Designing a minibinder against a macro domain-containing protein

How does a small protein cover a surface where nonpolar side chains lie among charged groups and exposed backbone? That is the chemical problem at this site on our target, a macro domain-containing protein. Burying carbon is generally favorable, but a polar group that gives up its water needs a new partner.

Here is the target: MIVQYVKGNAISLFLEGKYDIFGHGCNIFNRMGSGIAKEVRERLPQLYVMDLKTVSGDRNKLGTIQAALINVEGRTSCGVNMYTQATFWDPTDMLSYDAVRSTFTMLNDSVAETSVGGSNMTMCIPMIGAGLARGDWSKISAIIDEVTPNIDITVVEFDGSK

And here is the 76-residue starting binder: MRDELQEMFEFLRAIKEARKRGLNFRMDETADDDSGGMFYQLKRGEKVLDQAFALSKEERIEALEALLEVFKEEAR

This is the structural model for those sequences.
């Protein structure tokens, strides 16, 4: 569930070792060209390479995730590509609320189904879908809260920093 | 047989729980730009315990399963 909002840069906070998981929204066209997606391509190359291995434009990607292990400050953490957006150009075919639900449900269930239990993993995310994807953040955040009882989520409101 | 995501979070959880016991394990996963594959090193401190390379999703599952077995033996 969302446990707090902070201001900053979600990638920078993740790379400081503050969270177990970094997640971000992806379109299905293998484009990490602007905003936080460009920063993901530059700073978390494992996520970009994994995205490039998928078929560009394949709508079966909507609602799925990819995850990579990322070393942060000598610790093993995780980065996640969340396919929440179809196009980056058609305002009628951008953010999918069903894909937001499916991606976060899949992540929560994977974390909960481990053979070794423990406290909730911590996750940081930007405001997925709220900017150029034209999503309604009140609806997106309500979906995230409903489907993530096994993850403590911090939403990072981008403040322009690095 | 678990899928790729389940194997990865199984490993992530296991490493984090071992760290609470004072056991300093790490898994390095790095992308190889030339092949598009993933290279894995399981470490304890500075020591490389085992490594693997995976080009496909199936090979990644097999690599993670094999390295998890090495981890479990070392973390006893």
């Amino acid at each position: 569930m969302i446990v707090q909002y902070v201001k900053g840069n979600a990638i920078s906070l993740f790379l400081e070792g503050k969270y177990d998981i970094f997640g971000h929204g992806c379109n299905i066209f293998n484009r990490m060209g602007s905003g936080i997606a460009k920063e993901v391509r530059e700073r978390l190359p494992q996520l970009y390479v994994m995205d490039l291995k998928t078929v560009s434009g394949d709508r079966n990607k909507l609602g799925t995730i990819q995850a990579a292990l990322i070393n942060v400050e000598g610790r093993t953490s995780c980065g996640v590509n969340m396919y929440t957006q179809a196009t980056f150009w058609d305002p009628t075919d951008m953010l999918s609320y069903d894909a937001v639900r499916s991606t976060f449900t899949m992540l929560n269930d994977s974390v909960a189904e481990t053979s070794v239990g423990g406290s909730n993993m911590t996750m940081c995310i930007p405001m997925i879908g709220a900017g150029l994807a034209r999503g309604d953040w009140s609806k997106i955040s309500a979906i995230i809260d409903e489907v993530t009882p096994n993850i403590d989520i911090t939403v990072v409101e981008f403040d322009g920093s690095k | 047989m678990r899928d790729e995501l389940q194997e990865m979070f199984e490993f992530l959880r296991a490493i984090k729980e071992a760290r609470k016991r004072g056991l300093n394990f790490r898994m390095d996963e790095t992308a190889d730009d030339d092949s598009g594959g993933m290279f894995y090193q399981l470490k304890r401190g500075e020591k490389v315990l085992d490594q693997a390379f995976a080009l496909s999703k199936e090979e990644r599952i097999e690599a993670l399963e094999a390295l998890l077995e090495v981890f479990k033996e070392e973390a006893r």

Every structure and outcome here is computed, so a prediction, rather than an experiment, decides each ranking.

At the start, the binder's first helix lies across the target's strands and a neighboring helix. Its first strand runs past target Leu69 and Thr76, and its second meets target Met50 and Lys53. We compare each design with its parent, the best design so far.

1. We begin with Gln6Lys and Leu12Ser, both in the first helix, and the design ranks worse. Lys6 turns a hydrogen bond with target Glu113 into a salt bridge. Ser12 hydrogen-bonds to the target backbone but gives up leucine's packing against target Thr76, Ser77 and Met121. The lost nonpolar cover may outweigh the new polar contacts, though the pair doesn't let us separate them.

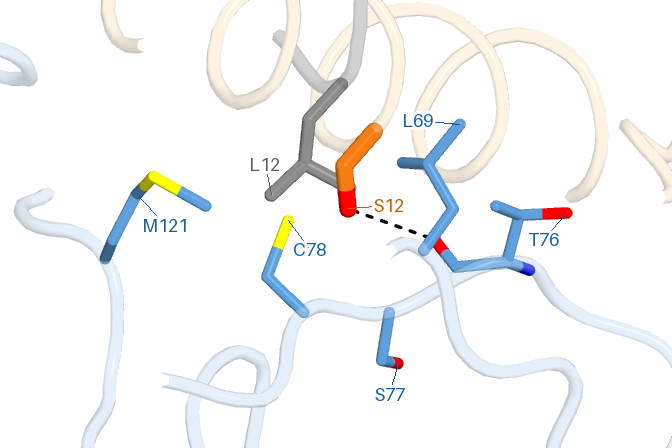
Leu12Ser, with the old side chain in gray, the new one in orange, and target residues including Thr76, Ser77 and Met121 in blue. The close-ups each come from a single predicted structure, whose polar contacts are dashed; a bond that most other predictions lack is treated as absent in the text.

2. Leu5Thr and Ile15Gln, in the same helix, are predicted to impair binding. Leu5 rests against target Ile65 and Met106, whereas the shorter threonine only grazes target Ser110. Gln15 stays on target Thr76 and adds a hydrogen bond to its backbone. The binder shifts, however, and its first strand loses contacts with target Leu69, Asn71 and Thr76.

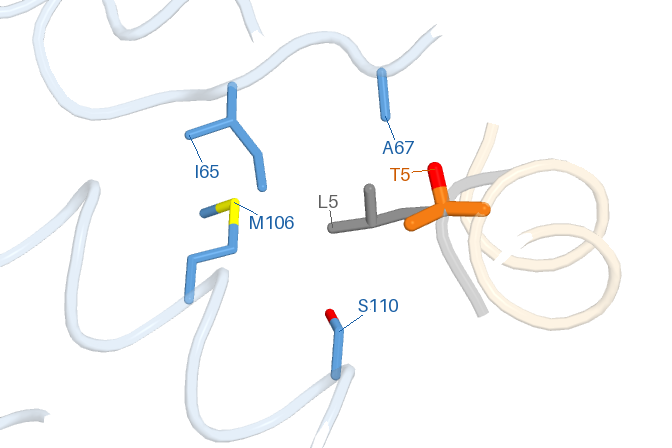
Leu5Thr beside target Ile65, Ala67, Met106 and Ser110.

3. For Glu10Leu in the first helix and Arg60Asp in the second, the predicted effect is negative. Leu10 touches target Thr114 but cannot replace glutamate's hydrogen bonding to target Ser115. Asp60 loses arginine's bond to the backbone of target Ala67. The pose moves, perhaps because those polar links help position the binder.

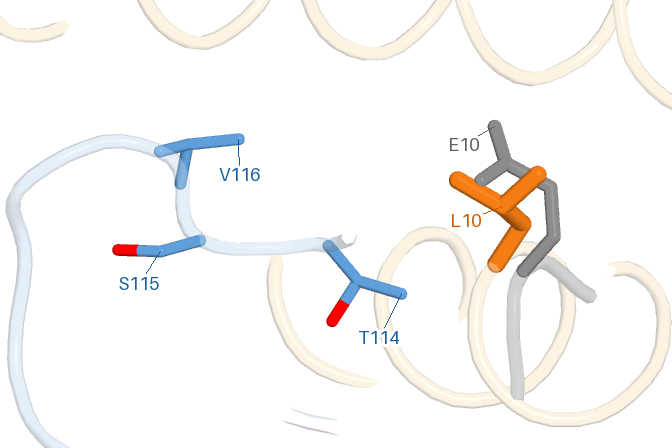
Glu10Leu near target Thr114, Ser115 and Val116.

4. Now Ile15Gln comes with Met27Val, in the first strand, and the design scores above the parent. Gln15 adds packing against target Arg75 and a hydrogen bond to the backbone of target Thr76. Val27 keeps methionine's contacts with target Leu69 and Thr76, and its branched shape generally suits a strand. Either could help, though design 2 shows that Gln15 guarantees no gain. Both mutations carry forward.

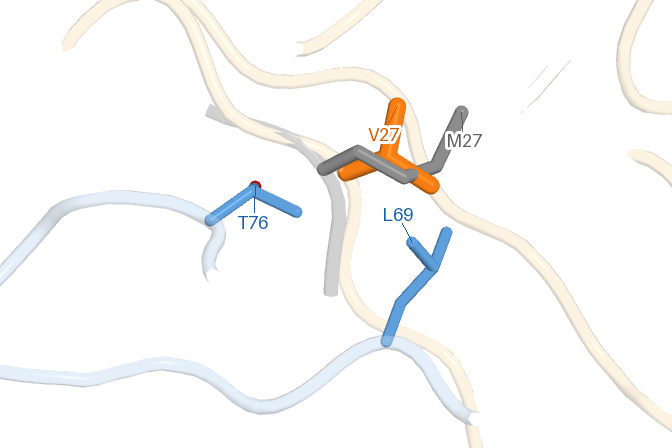
Met27Val with target Leu69 and Thr76.

5. With Asp3Gln in the opening loop and Gly36Glu in the second strand, predicted affinity decreases sharply. Asp3 has little contact to lose. Gly36, however, makes a backbone hydrogen bond to target Lys53, and this disappears as the binder shifts. One reading is that the original arrangement has no room for a side chain there.

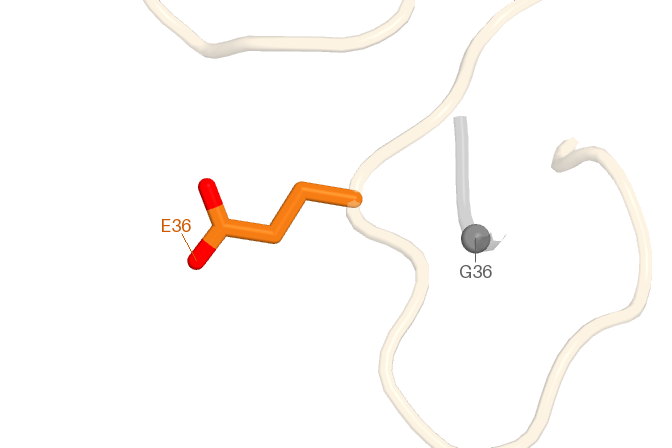
Gly36Glu, with the old binder laid onto the new pose and no target residue near enough to draw.

6. Gln6Asn in the first helix and Arg26Leu in the first strand rank far worse. The shorter Asn6 loses glutamine's hydrogen bond to target Glu113 and its packing against target Ser110. Arg26 only brushes the target, and leucine makes no lasting contact. Next door, binder Val27 loses its hold on target Leu69 and Thr76, so a loosened strand may contribute.

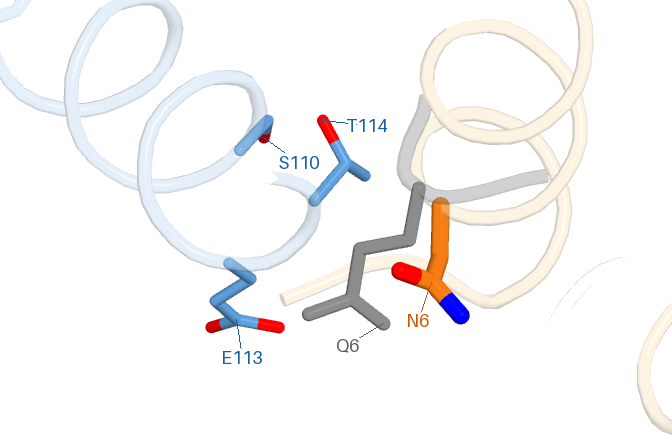
Gln6Asn alongside target Ser110, Glu113 and Thr114.

7. Take Phe9Asp in the first helix with Glu29Lys in the first strand: the predicted effect is strongly negative. In the parent, Phe9 nestles among target Ile21, Cys78, Leu107, Ser110 and Val111, while Glu29 bonds to the backbone of target Leu69. The variant cannot be placed reliably, so its contacts are unknown. Burying a charge in that nonpolar pocket would presumably be costly.

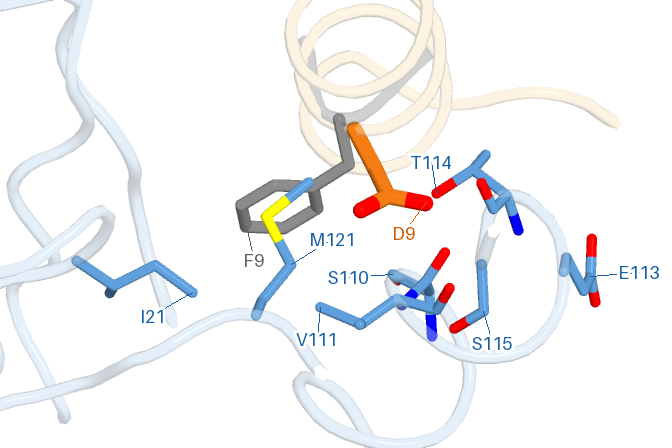
Phe9Asp, laid onto the parent's pose, among target residues including Ile21, Val111 and Met121.

8. Glu29Thr, on its own, is predicted to improve binding. Threonine keeps the hydrogen bond to the backbone of target Leu69, and it now meets target Gln46 through packing and a backbone hydrogen bond. Its neighbors, binder Arg26 and Asp28, gain packing too. A short, strand-favoring residue plausibly seats this segment better. This design becomes the parent.

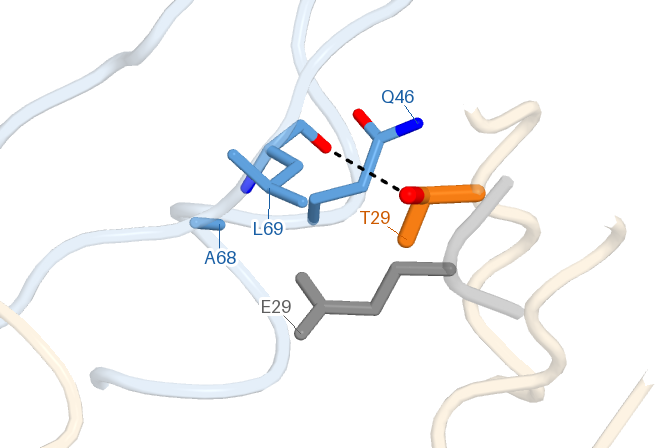
Glu29Thr next to target Gln46, Ala68 and Leu69.

9. Glu4Tyr, early in the first helix, scores below the parent. Glutamate scarcely reaches target Ala67, while tyrosine hydrogen-bonds to its backbone. The contacts don't explain the decline, and they remind us that an added bond need not be a net gain.

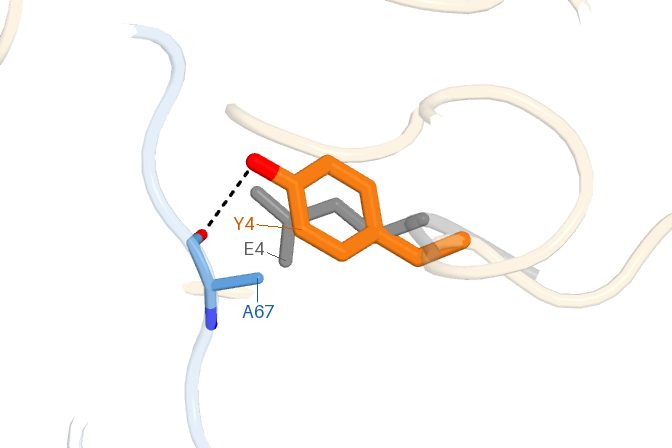
Glu4Tyr and target Ala67.

10. Leu12Glu and Gln15Met, both in the first helix, rank far worse. Glu12 puts a carboxylate against target Met121, where leucine sits in the parent, and close to the negative charge of target Asp20. Met15 still touches target Thr76 but loses glutamine's hydrogen bonding. Repulsion, charge burial and the missing bonds could all contribute.

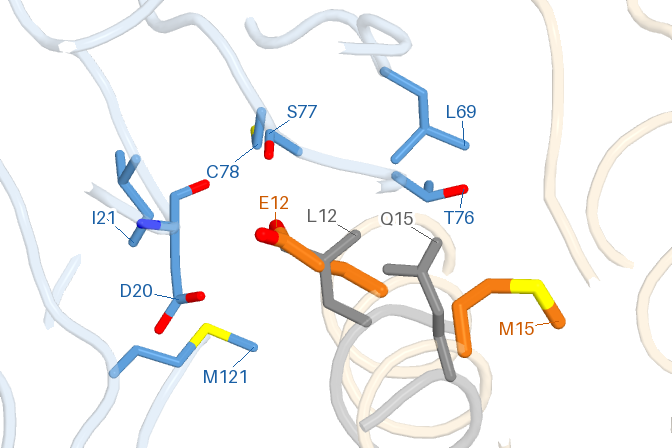
Leu12Glu and Gln15Met, with target residues including Asp20, Thr76, Ser77 and Met121.

11. Arg26Asn and Gly36Val, in the first and second strands, are predicted to impair binding severely. The parent's Arg26 lies against target Gly74 and Arg75, and its Gly36 skims target Val49 and Lys53. Neither replacement keeps a stable contact, and the binder moves. This echoes designs 5 and 6, although neither position is changed alone.

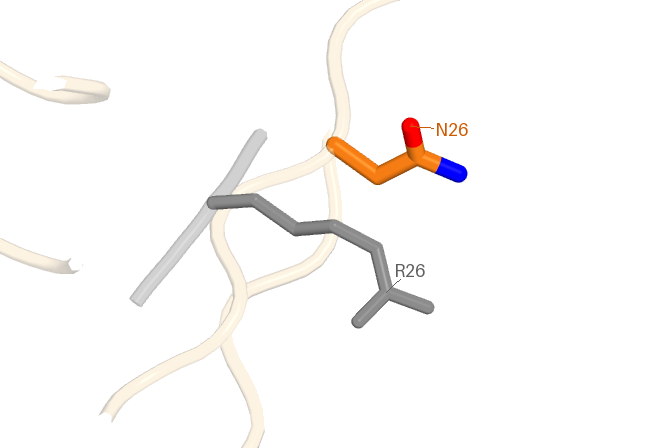
Arg26Asn, with the old binder superimposed on the new pose and no target residue within drawing range.

12. With the single mutation Phe11Gln, in the first helix, predicted affinity decreases steeply. The ring lies against target Thr76, whereas glutamine makes only glancing contact with target Leu69. The pose shifts, binder Arg26 loses its packing, and binder Arg19 approaches the like charge of target Arg75. We can infer that the ring helps set the binder's orientation.

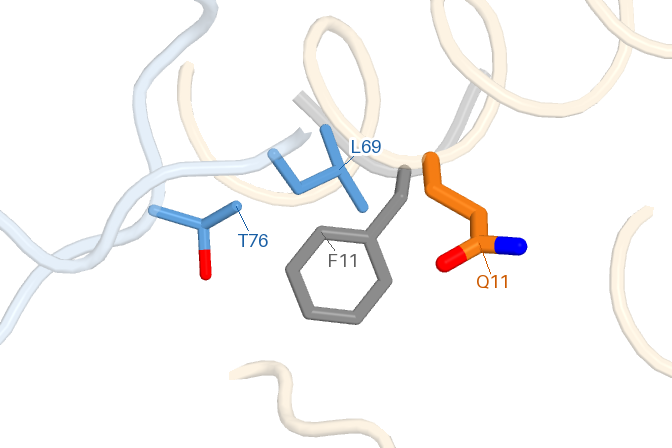
Phe11Gln beside target Leu69 and Thr76.

13. Phe9Asn in the first helix, paired with Asp28Leu in the first strand, scores far below the parent. No dependable pose emerges. We remove both the ring that fills the target's pocket and a side chain that hydrogen-bonds to target Asn71. Asparagine is neutral, but probably too small and polar for that pocket.

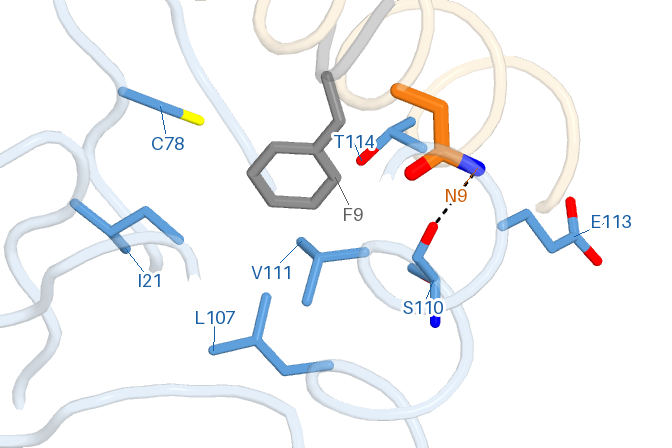
Phe9Asn amid target residues including Ile21, Cys78, Leu107 and Val111.

14. For Met8Gln and Phe9Tyr, neighbors in the first helix, the predicted effect is strongly negative. Again the pose is too uncertain to read. In the parent, Met8 covers target Ala67, Ala68 and Leu69, and Phe9 occupies the pocket. Both mutations roughly preserve size while adding polarity, which suggests that at least one of these surfaces needs a nonpolar partner.

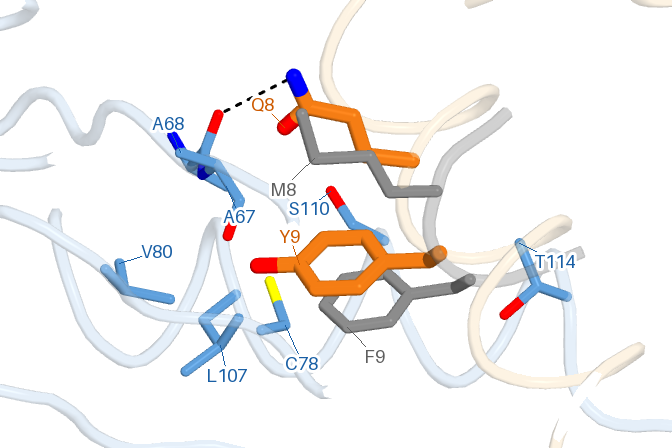
Met8Gln and Phe9Tyr, with target residues including Ala67, Ala68, Cys78 and Leu107.

15. Arg19Gly, late in the first helix, ranks about level with the parent. Arginine here only brushes target Gly74 and Arg75, and glycine makes no persistent contact, so there seems to be little to lose. We keep the parent, with Arg19.

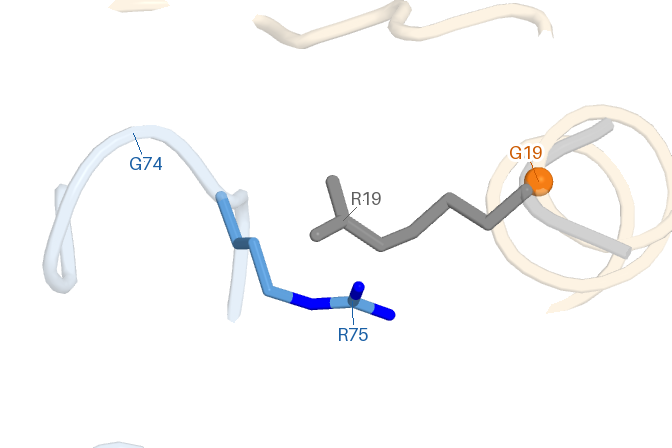
Arg19Gly near target Gly74 and Arg75.

16. Gln6Arg, in the first helix, leaves predicted affinity essentially unchanged. A faint contact with target Glu113 becomes a salt bridge, whose benefit may be offset by the cost of drawing charges away from water. The parent stays. This also hints that Leu12Ser, more than the positive charge of Lys6, is the trouble in design 1.

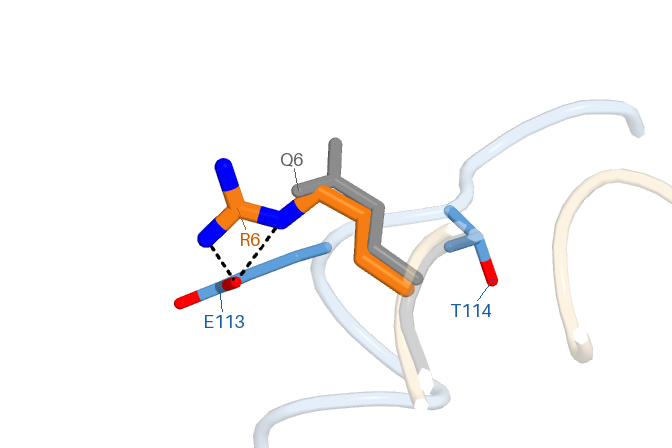
Gln6Arg with target Glu113 and Thr114.

17. With Phe9Ile in the first helix and Asp33Leu in the loop after the first strand, predicted affinity increases. Ile9 gives up the ring's contacts with target Ile21, Cys78, Leu107 and Ser110, but keeps target Val111 and Thr114 and adds Met121. Leu33 settles against target Tyr48 and Val49, where aspartate hardly makes contact. Both keep or extend nonpolar contact, and we cannot say which drives the gain. Both are kept.

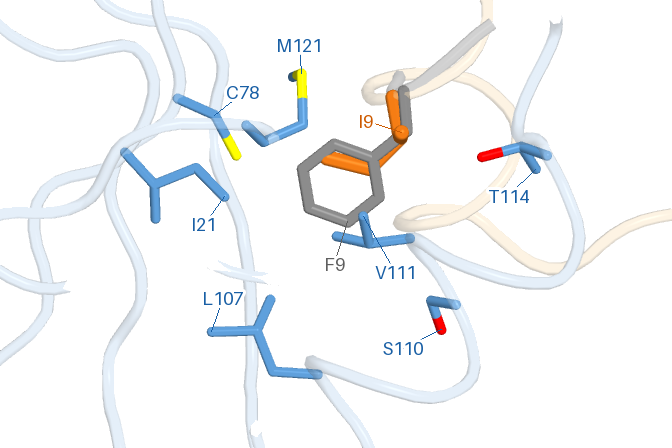
Phe9Ile among target residues including Ile21, Val111, Thr114 and Met121.

Design 17 is the best of the series and ranks far better than the start, with a confidently predicted interface. It carries Phe9Ile, Ile15Gln, Met27Val, Glu29Thr and Asp33Leu.

Here is its sequence: MRDELQEMIEFLRAQKEARKRGLNFRVDTTADLDSGGMFYQLKRGEKVLDQAFALSKEERIEALEALLEVFKEEAR

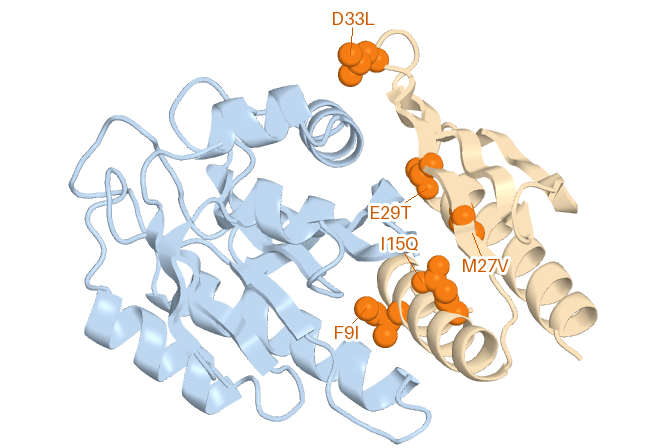
The whole final complex, with the target in pale blue, the binder in pale orange, and side chains that differ from the start as orange spheres.

So what does this target want? The predictions favor a nonpolar face on the binder's first helix, made of Leu5, Met8, isoleucine or phenylalanine at position 9, Phe11 and Leu12. The evidence is cleanest for Phe11, since the others change only in pairs. Around that face, they favor keeping the binder's polar Glu10 and Gln15. Binder Arg13 and Lys16 also make polar contacts, but are untested.

Along the first strand, the predictions favor compact, branched residues, Thr29 and possibly Val27, with backbone hydrogen bonds to the target. The best design also retains Arg26 and Gly36, and places nonpolar Leu33 against target Tyr48 and Val49.

Finally, the predictions argue against polar replacements on the nonpolar face, especially at binder positions 9, 11 and 12, against a negative charge beside target Asp20, and probably against a side chain at binder position 36. An extra salt bridge or hydrogen bond at the rim is not, by itself, enough to improve predicted binding.